# Mutating a minibinder against a bacterial thioesterase-like protein

Our target is a bacterial fluoroacetyl-CoA-specific thioesterase-like domain-containing protein.

Target sequence: MEKPTEYTLTWEVTDEMTAKRIGSAGSKILSTPNMVALMEGAALELAKAYLDEGMTTVGAEIHCRHLAPTPVGMKVSATARLRSIERRKMWFDLEVFDEKGKCGEGSHLRIMVTPKGIQDKAGQ

Starting minibinder sequence: QSYEGFSEEEIAAILEDIKEIFREIMREEYGEDDVELEAEVDLVQDGVLFGTVRATSEDGREYFFFFAVDYNPLN

Modelled complex:
Amino acid sequence: MEKPTEYTLTWEVTDEMTAKRIGSAGSKILSTPNMVALMEGAALELAKAYLDEGMTTVGAEIHCRHLAPTPVGMKVSATARLRSIERRKMWFDLEVFDEKGKCGEGSHLRIMVTPKGIQDKAGQ
Amino acid sequence: QSYEGFSEEEIAAILEDIKEIFREIMREEYGEDDVELEAEVDLVQDGVLFGTVRATSEDGREYFFFFAVDYNPLN
């Protein structure tokens, strides 16, 4: 059985996902930090196919180029593609598209970990 | 601070575990011992907690990380 090598996560941009500015009209577009969150979420989901029970991943590096604005109400999708696995390190390539085209890209490093504190409490 | 689906106590426990994970990463991958760690959740979406970690080394060098974890008390 073949494991997936890509995963797409789609959000609808909400007001909570926009940049806020003091003393000026607020931006009604997806903020860069929330584009990063979408990218990380896509990679998190893809990584699950490669984990043993009790394992998860955490992000350690992210590169994001925010190429175009996405307004509130528009759908935006991040596709993570697995580039490589070396021991516990998983590298991903990311592309982000909205309804008007490509709006972001980047790369991401996730590290496979076995969290003892969270796992021990959940396993009681 | 709380988010939908998580109590303040749950958030605090998750952040402490995240900090310990990053302490190990700093030691193993970056060669930085004895870092000071700060972590916070910035967004909760579809059961995933998104946040940031700041690590400060003894000589003042700062590292910033973004994390996304699928925390479920049943996992």

However believable they look, all the structures and binding effects here are computed, and none is measured.

## Asp17Leu

We begin in the binder's first helix, where Asp17 lies against target Ile118, and substitute leucine. The mutation is expected to enhance affinity, so this mutant becomes our working design.

Leu17 rests on target Pro115 and Gln119, while further along the helix, binder Glu24 gains a salt bridge to target Arg88. An uncharged side chain is probably easier to accommodate on this partly nonpolar patch than a carboxylate.

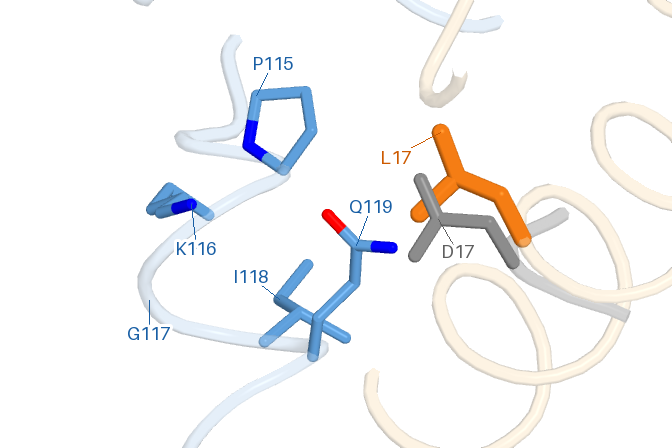
Asp17Leu, with the old side chain in gray, the new one in orange, and target residues including Pro115, Ile118 and Gln119 in blue. Each close-up shows one of several predicted models, with close polar atoms joined by dashes; the text goes by what most predictions agree on, which may be fewer bonds.

## Ile18Glu + Leu43Phe

Binder Ile18, in the helix, only grazes target Val58, while Leu43, on the first strand, contacts target Trp11 and Glu16. The double mutant underperforms in silico, and we set it aside.

It has no reliable bound arrangement, so contacts can't tell us why. Either the new charge or the bulkier ring could be responsible.

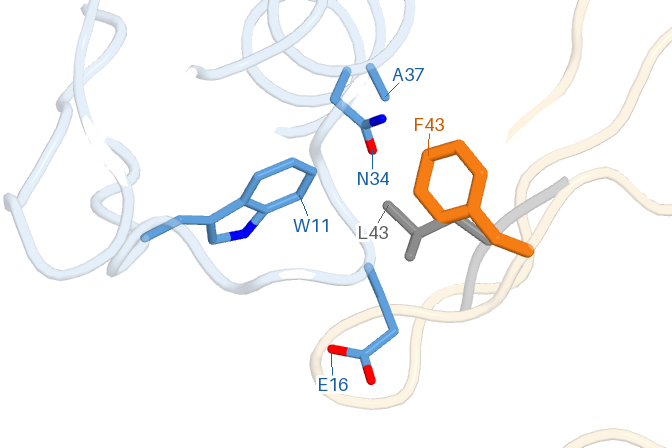
Leu43Phe near target Trp11, Glu16, Asn34 and Ala37.

## Phe65Ser + Tyr71Trp

Now we shrink Phe65, which leans on target Ala60 from the binder's third strand, and enlarge Tyr71, which touches target Pro115 from the following loop. The pair is disfavored by the calculation, and the working design stands.

The binder cannot be placed with confidence. Losing the ring at 65 may remove useful hydrophobic packing, although this mutant alone cannot separate the two mutations.

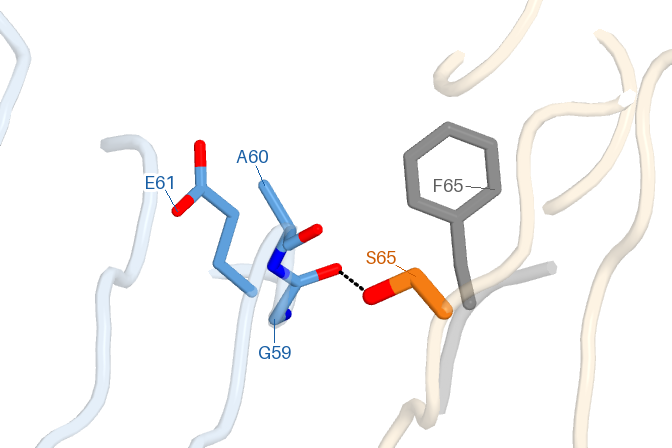
Phe65Ser beside target Gly59, Ala60 and Glu61.

## Phe22Tyr + Gln45Lys + Val69Trp

In the binder's helix, Phe22 sits on target Val58. On its strands, Gln45 meets target Trp11 and Met17, and Val69 scarcely reaches target Leu44. Together, these mutations are expected to enhance affinity greatly, and we carry all three forward.

Tyr22 keeps the Val58 contact and adds a hydrogen bond to the backbone of target Gly59. Trp69 spreads over target Thr56, Val58 and Pro115, while Lys45 keeps glutamine's partners. The new bond and the broad indole surface are both plausible contributors, but we can't divide the credit.

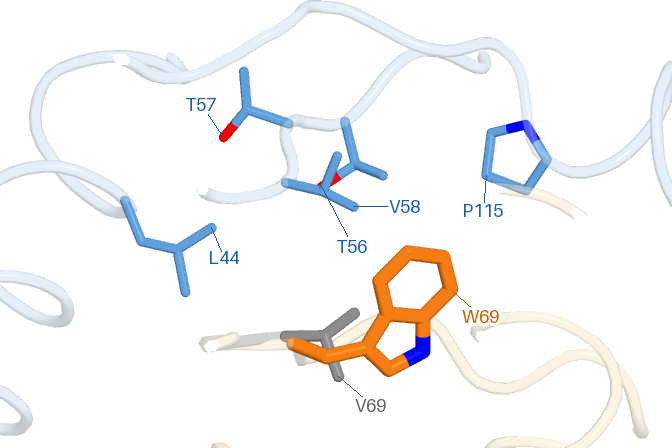
Val69Trp among target Leu44, Thr56, Val58 and Pro115.

## Phe65Thr + Phe66Gly + Ala68Leu

These positions all belong to the binder's third strand. Phe65 touches target Ala60, and Phe66 covers target Val36 and Ile62. Ala68 nestles against target Glu40 and Leu44, with backbone hydrogen bonds to target Glu40 and Arg110. The combination is predicted to be strongly deleterious and is dropped.

No dependable complex emerges. Removing two rings probably costs packing, glycine tends to destabilize strands, and leucine may crowd the alanine site.

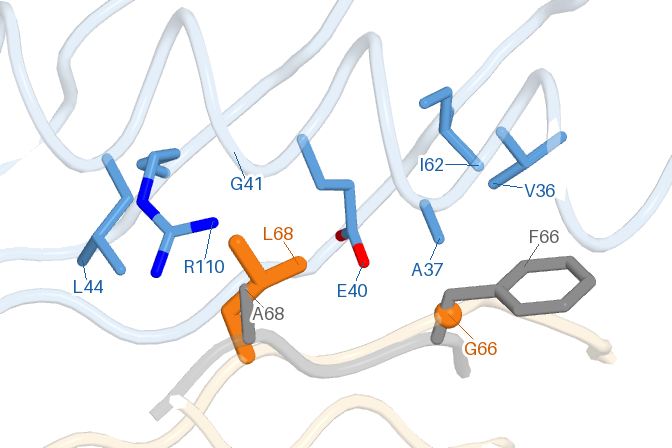
Ala68Leu and Phe66Gly with target Val36, Glu40, Leu44, Ile62 and Arg110.

## Leu17Asp + Phe67Gln

Binder Leu17, currently against target Ile118 and Gln119, returns to aspartate. Phe67, a third-strand residue that just brushes target Glu40, becomes glutamine. This mutant underperforms by a wide margin in silico, so we keep neither mutation.

Yet it gains hydrogen bonds: Asp17 to the backbone of target Lys116 and Gly117, and Gln67 to target Glu40 and Gly59. Meanwhile, binder Ile21 loses target Ile118, and binder Phe66 loses target Ile62. The polar bonds may not repay the lost packing and the cost of shedding water.

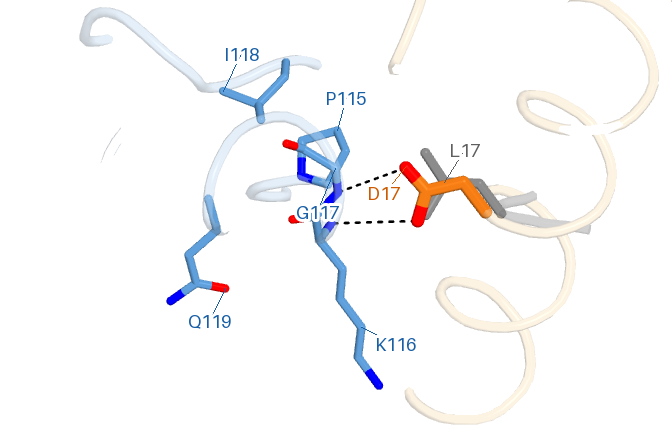
Leu17Asp alongside the target stretch from Pro115 to Gln119.

## Leu17Val + Phe50Val + Pro73Asn

Here we again replace binder Leu17, next to target Ile118 and Gln119. We also change Phe50, which spans target Trp11, Ala37 and Gly41 from the second strand, and Pro73, a loop residue at the fringe of target Gln119. The mutant is heavily disfavored by the calculation and goes no further.

There are no trustworthy contacts to inspect. Valine at 50 could leave a gap, but the other mutations may matter too.

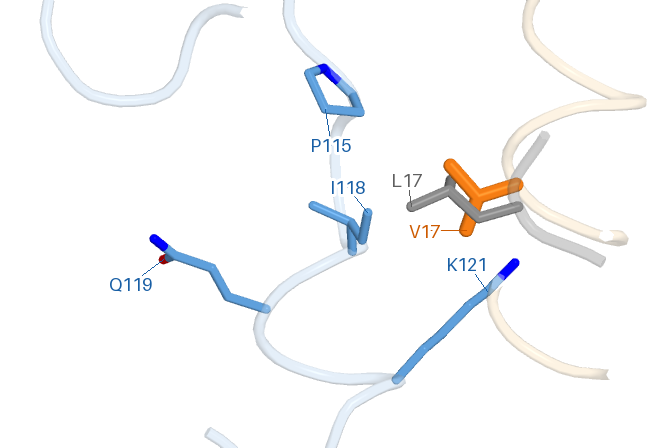
Leu17Val near target Pro115, Ile118, Gln119 and Lys121.

## Ile21Leu

What happens if we simply move a side-chain branch? Ile21, in the binder's helix, contacts target Val58, Val113 and Ile118. Leucine is predicted to be neutral, and we stay with isoleucine.

Leu21 gives up Val58 but holds the other partners, which suggests that this hydrophobic patch tolerates some variation in shape.

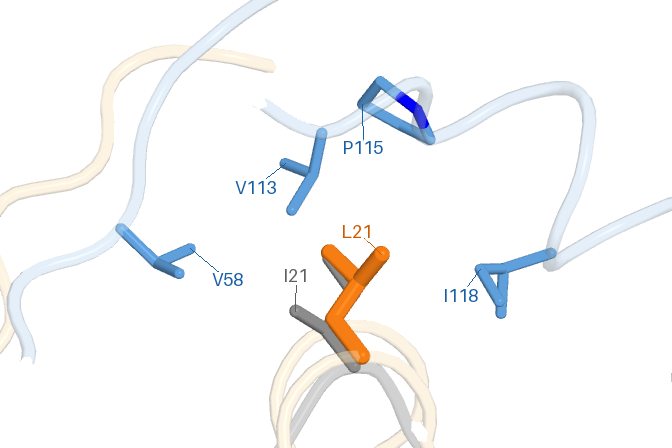
Ile21Leu with target Val58, Val113, Pro115 and Ile118.

## Leu17Thr

Back at binder Leu17, beside target Ile118 and Gln119, we try the smaller, polar threonine. Affinity is expected to stay about the same, so leucine remains.

Thr17 loses Ile118, but it both touches Gln119 and hydrogen-bonds to it, perhaps an even trade. Leucine's advantage over aspartate may therefore owe more to removing the charge than to adding hydrophobic bulk.

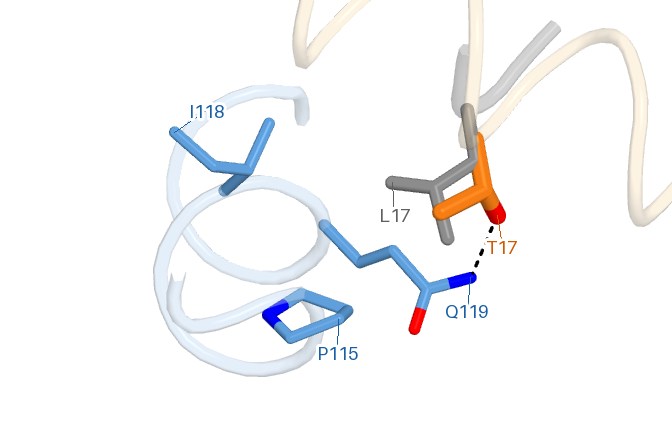
Leu17Thr beside target Pro115, Ile118 and Gln119.

## Phe67Ile

On the binder's third strand, Phe67 makes only glancing contact with target Glu40. With isoleucine there, the mutant performs on a par with the working design in silico and isn't adopted.

Ile67 is just as marginal, although binder Asp70 picks up target Leu44. The interface apparently has little need for a ring at 67.

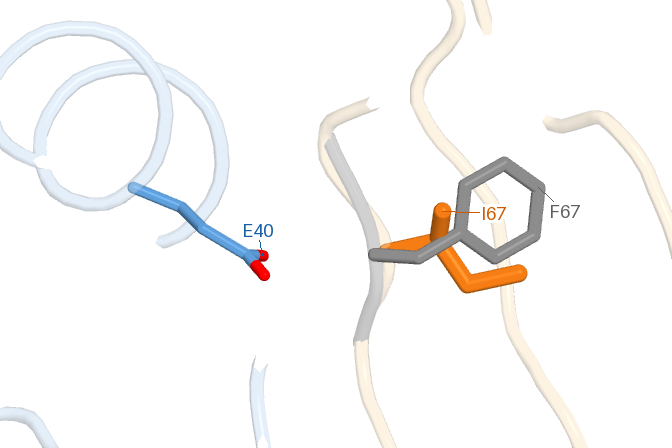
Phe67Ile near target Glu40.

## Asp59Glu + Phe66Tyr

Asp59 sits in a binder loop with no lasting target contact, while Phe66, on the third strand, lies over target Val36 and Ile62. The pair is predicted to be beneficial, and both mutations join the working design.

Tyr66 has the same partners as phenylalanine, and Glu59 still has no regular partner on the target. The contacts leave this gain unexplained, and we can't assign it to either mutation.

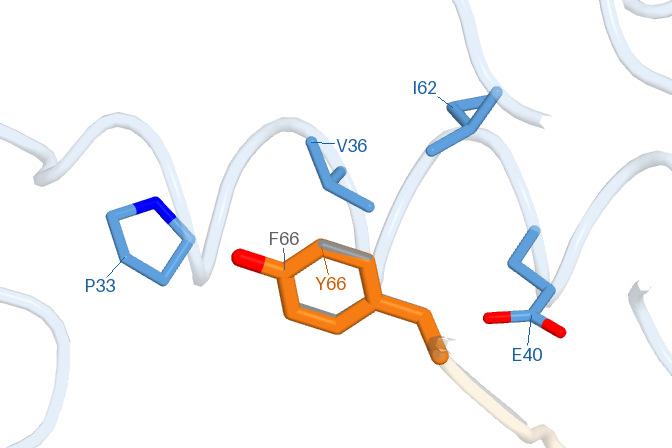
Phe66Tyr among target Pro33, Val36, Glu40 and Ile62.

## Tyr71Trp

Now we see this binder loop mutation on its own, replacing a tyrosine that rests on target Pro115. It is neither favored nor disfavored by the calculation, and we retain tyrosine.

Trp71 rests on the same proline, so either ring seems adequate. That points toward the serine as the liability in Phe65Ser + Tyr71Trp, though the working design has changed since then.

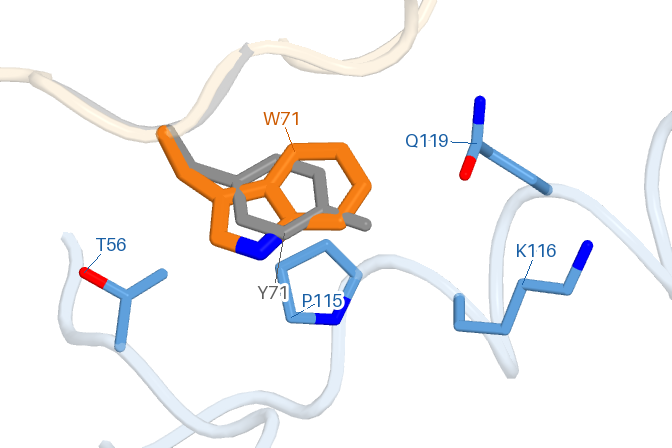
Tyr71Trp with target Thr56, Pro115, Lys116 and Gln119.

## Asn72Glu

One step along the loop, binder Asn72 has no consistent contact with the target. The glutamate mutant outperforms the working design in silico and takes its place.

Glu72 doesn't engage the target steadily either. However, binder Tyr71 gains target Gly54 and Thr56, and binder Ile21 gains target Pro115, while binder Val48 loses target Leu44. The effect may be indirect, through the way the loop settles.

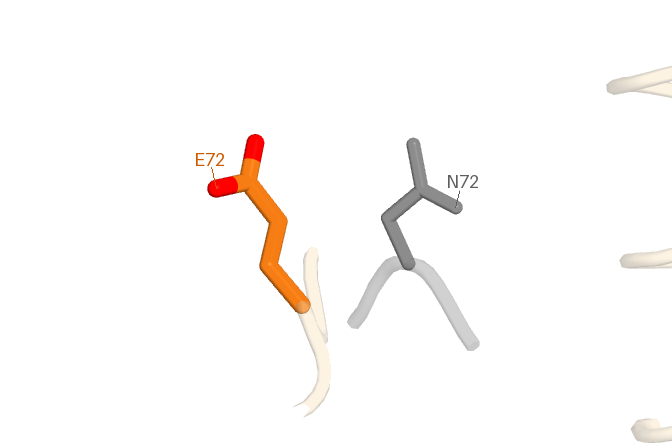
Asn72Glu, with no target residue near enough to be drawn.

## Glu24Thr + Asp70Gly

Glu24, in the binder's helix, forms a salt bridge with target Arg88. Asp70, in the loop, pairs with target Lys48 but also sits near the like charge of target Glu45. Replacing both acids is expected to reduce affinity, so both stay.

Thr24 touches target Ile118, and Gly70 hardly reaches target Leu44. Both original salt bridges are gone, and a substitute between binder Glu28 and target Arg88 apparently doesn't compensate. Glycine may also loosen the loop.

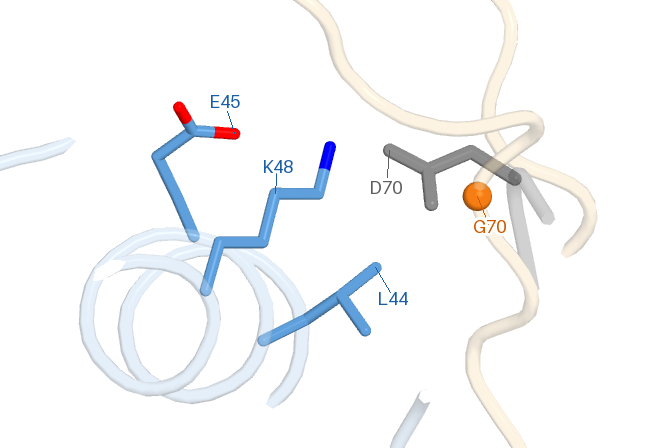
Asp70Gly near target Leu44, Glu45 and Lys48.

## Phe50Leu

On the binder's second strand, Phe50 lies across target Trp11, Ala37 and Gly41. Leucine here is predicted to be deleterious, and we keep the ring.

Leu50 retains Trp11 and Ala37 but misses Gly41. A glycine leaves a shallow hollow on a helix, and the longer, flat phenylalanine probably covers it better.

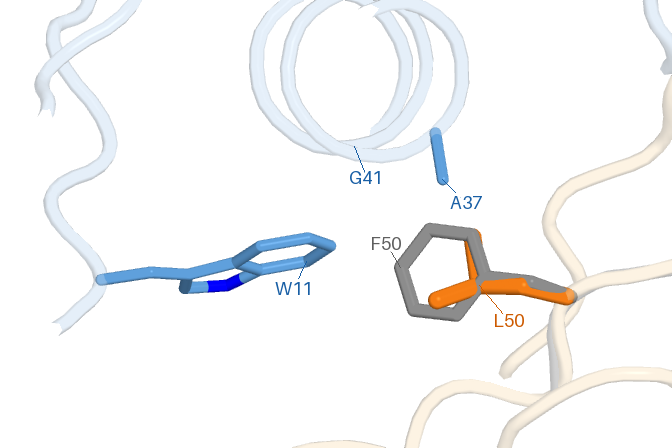
Phe50Leu with target Trp11, Ala37 and Gly41.

## Tyr22Gln

From the binder's helix, Tyr22 presses on target Val58 and hydrogen-bonds to the backbone of target Gly59. Glutamine is expected to reduce affinity sharply, and the working design is unchanged.

Gln22 makes neither interaction and merely skims Gly59. Although an amide can form hydrogen bonds, tyrosine's rigid ring likely does two jobs, covering the valine and holding the hydroxyl within reach of the backbone.

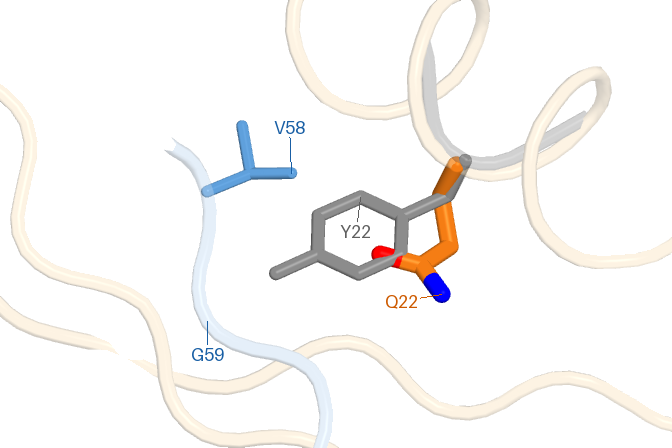
Tyr22Gln beside target Val58 and Gly59.

## Ala68Phe

Binder Ala68 sits against target Glu40 and Leu44, anchoring the third strand through backbone hydrogen bonds to target Glu40 and Arg110. Phenylalanine is strongly disfavored by the calculation, so alanine stays.

Phe68 reaches target Trp11, Ala37, Glu40, Gly41 and Leu44, but the backbone bonds disappear. Binder Leu43 and Lys45 also lose target Trp11, and binder Phe50 loses target Gly41. The ring seems to prop the strand away and take surface that its neighbors already use.

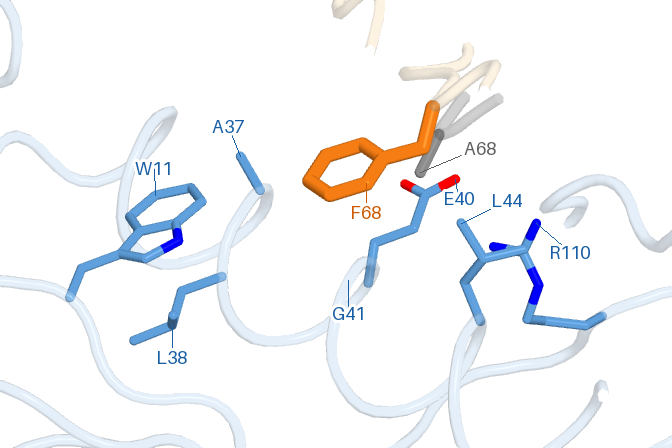
Ala68Phe among target Trp11, Ala37, Glu40, Gly41, Leu44 and Arg110.

## The resulting design

The best design overall carries Asp17Leu + Phe22Tyr + Gln45Lys + Asp59Glu + Phe66Tyr + Val69Trp + Asn72Glu. It far outperforms the starting binder in silico, and its interface is predicted with confidence.

Final sequence: QSYEGFSEEEIAAILELIKEIYREIMREEYGEDDVELEAEVDLVKDGVLFGTVRATSEEGREYFFYFAWDYEPLN

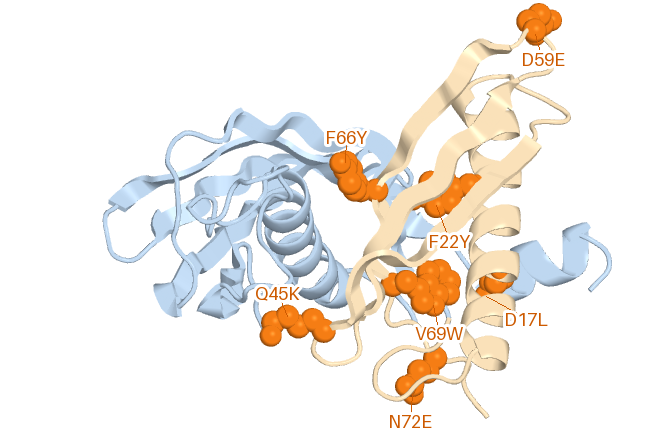
The whole final complex, with the target in pale blue, the binder in pale orange, and side chains that differ from the start as orange spheres.

## What this target wants from a binder

Along the binder's helix, the predictions favor an uncharged residue at 17, either leucine or threonine, and aliphatic side chains at 21 and 25 against target Ile111, Val113 and Ile118. At 22, they favor tyrosine, which combines packing on target Val58 with a hydrogen bond to target Gly59.

On the binder's strands, they favor phenylalanine at 50 and a small alanine at 68, where the backbone bonds to target Glu40 and Arg110. Leu43 and aromatic rings at 65, 66 and 69 also have support, though only from combined mutations. The same caution applies to the acids at 24 and 70, facing target Arg88 and Lys48. In the binder's loop, tyrosine or tryptophan serves at 71, and glutamate is preferred to asparagine at 72.

The predictions argue against aspartate at 17, giving up the rings at 22 or 50, and adding bulk at 68. In these models, new contacts are a poor bargain when they displace the backbone bonds and hydrophobic packing that seem to seat the binder.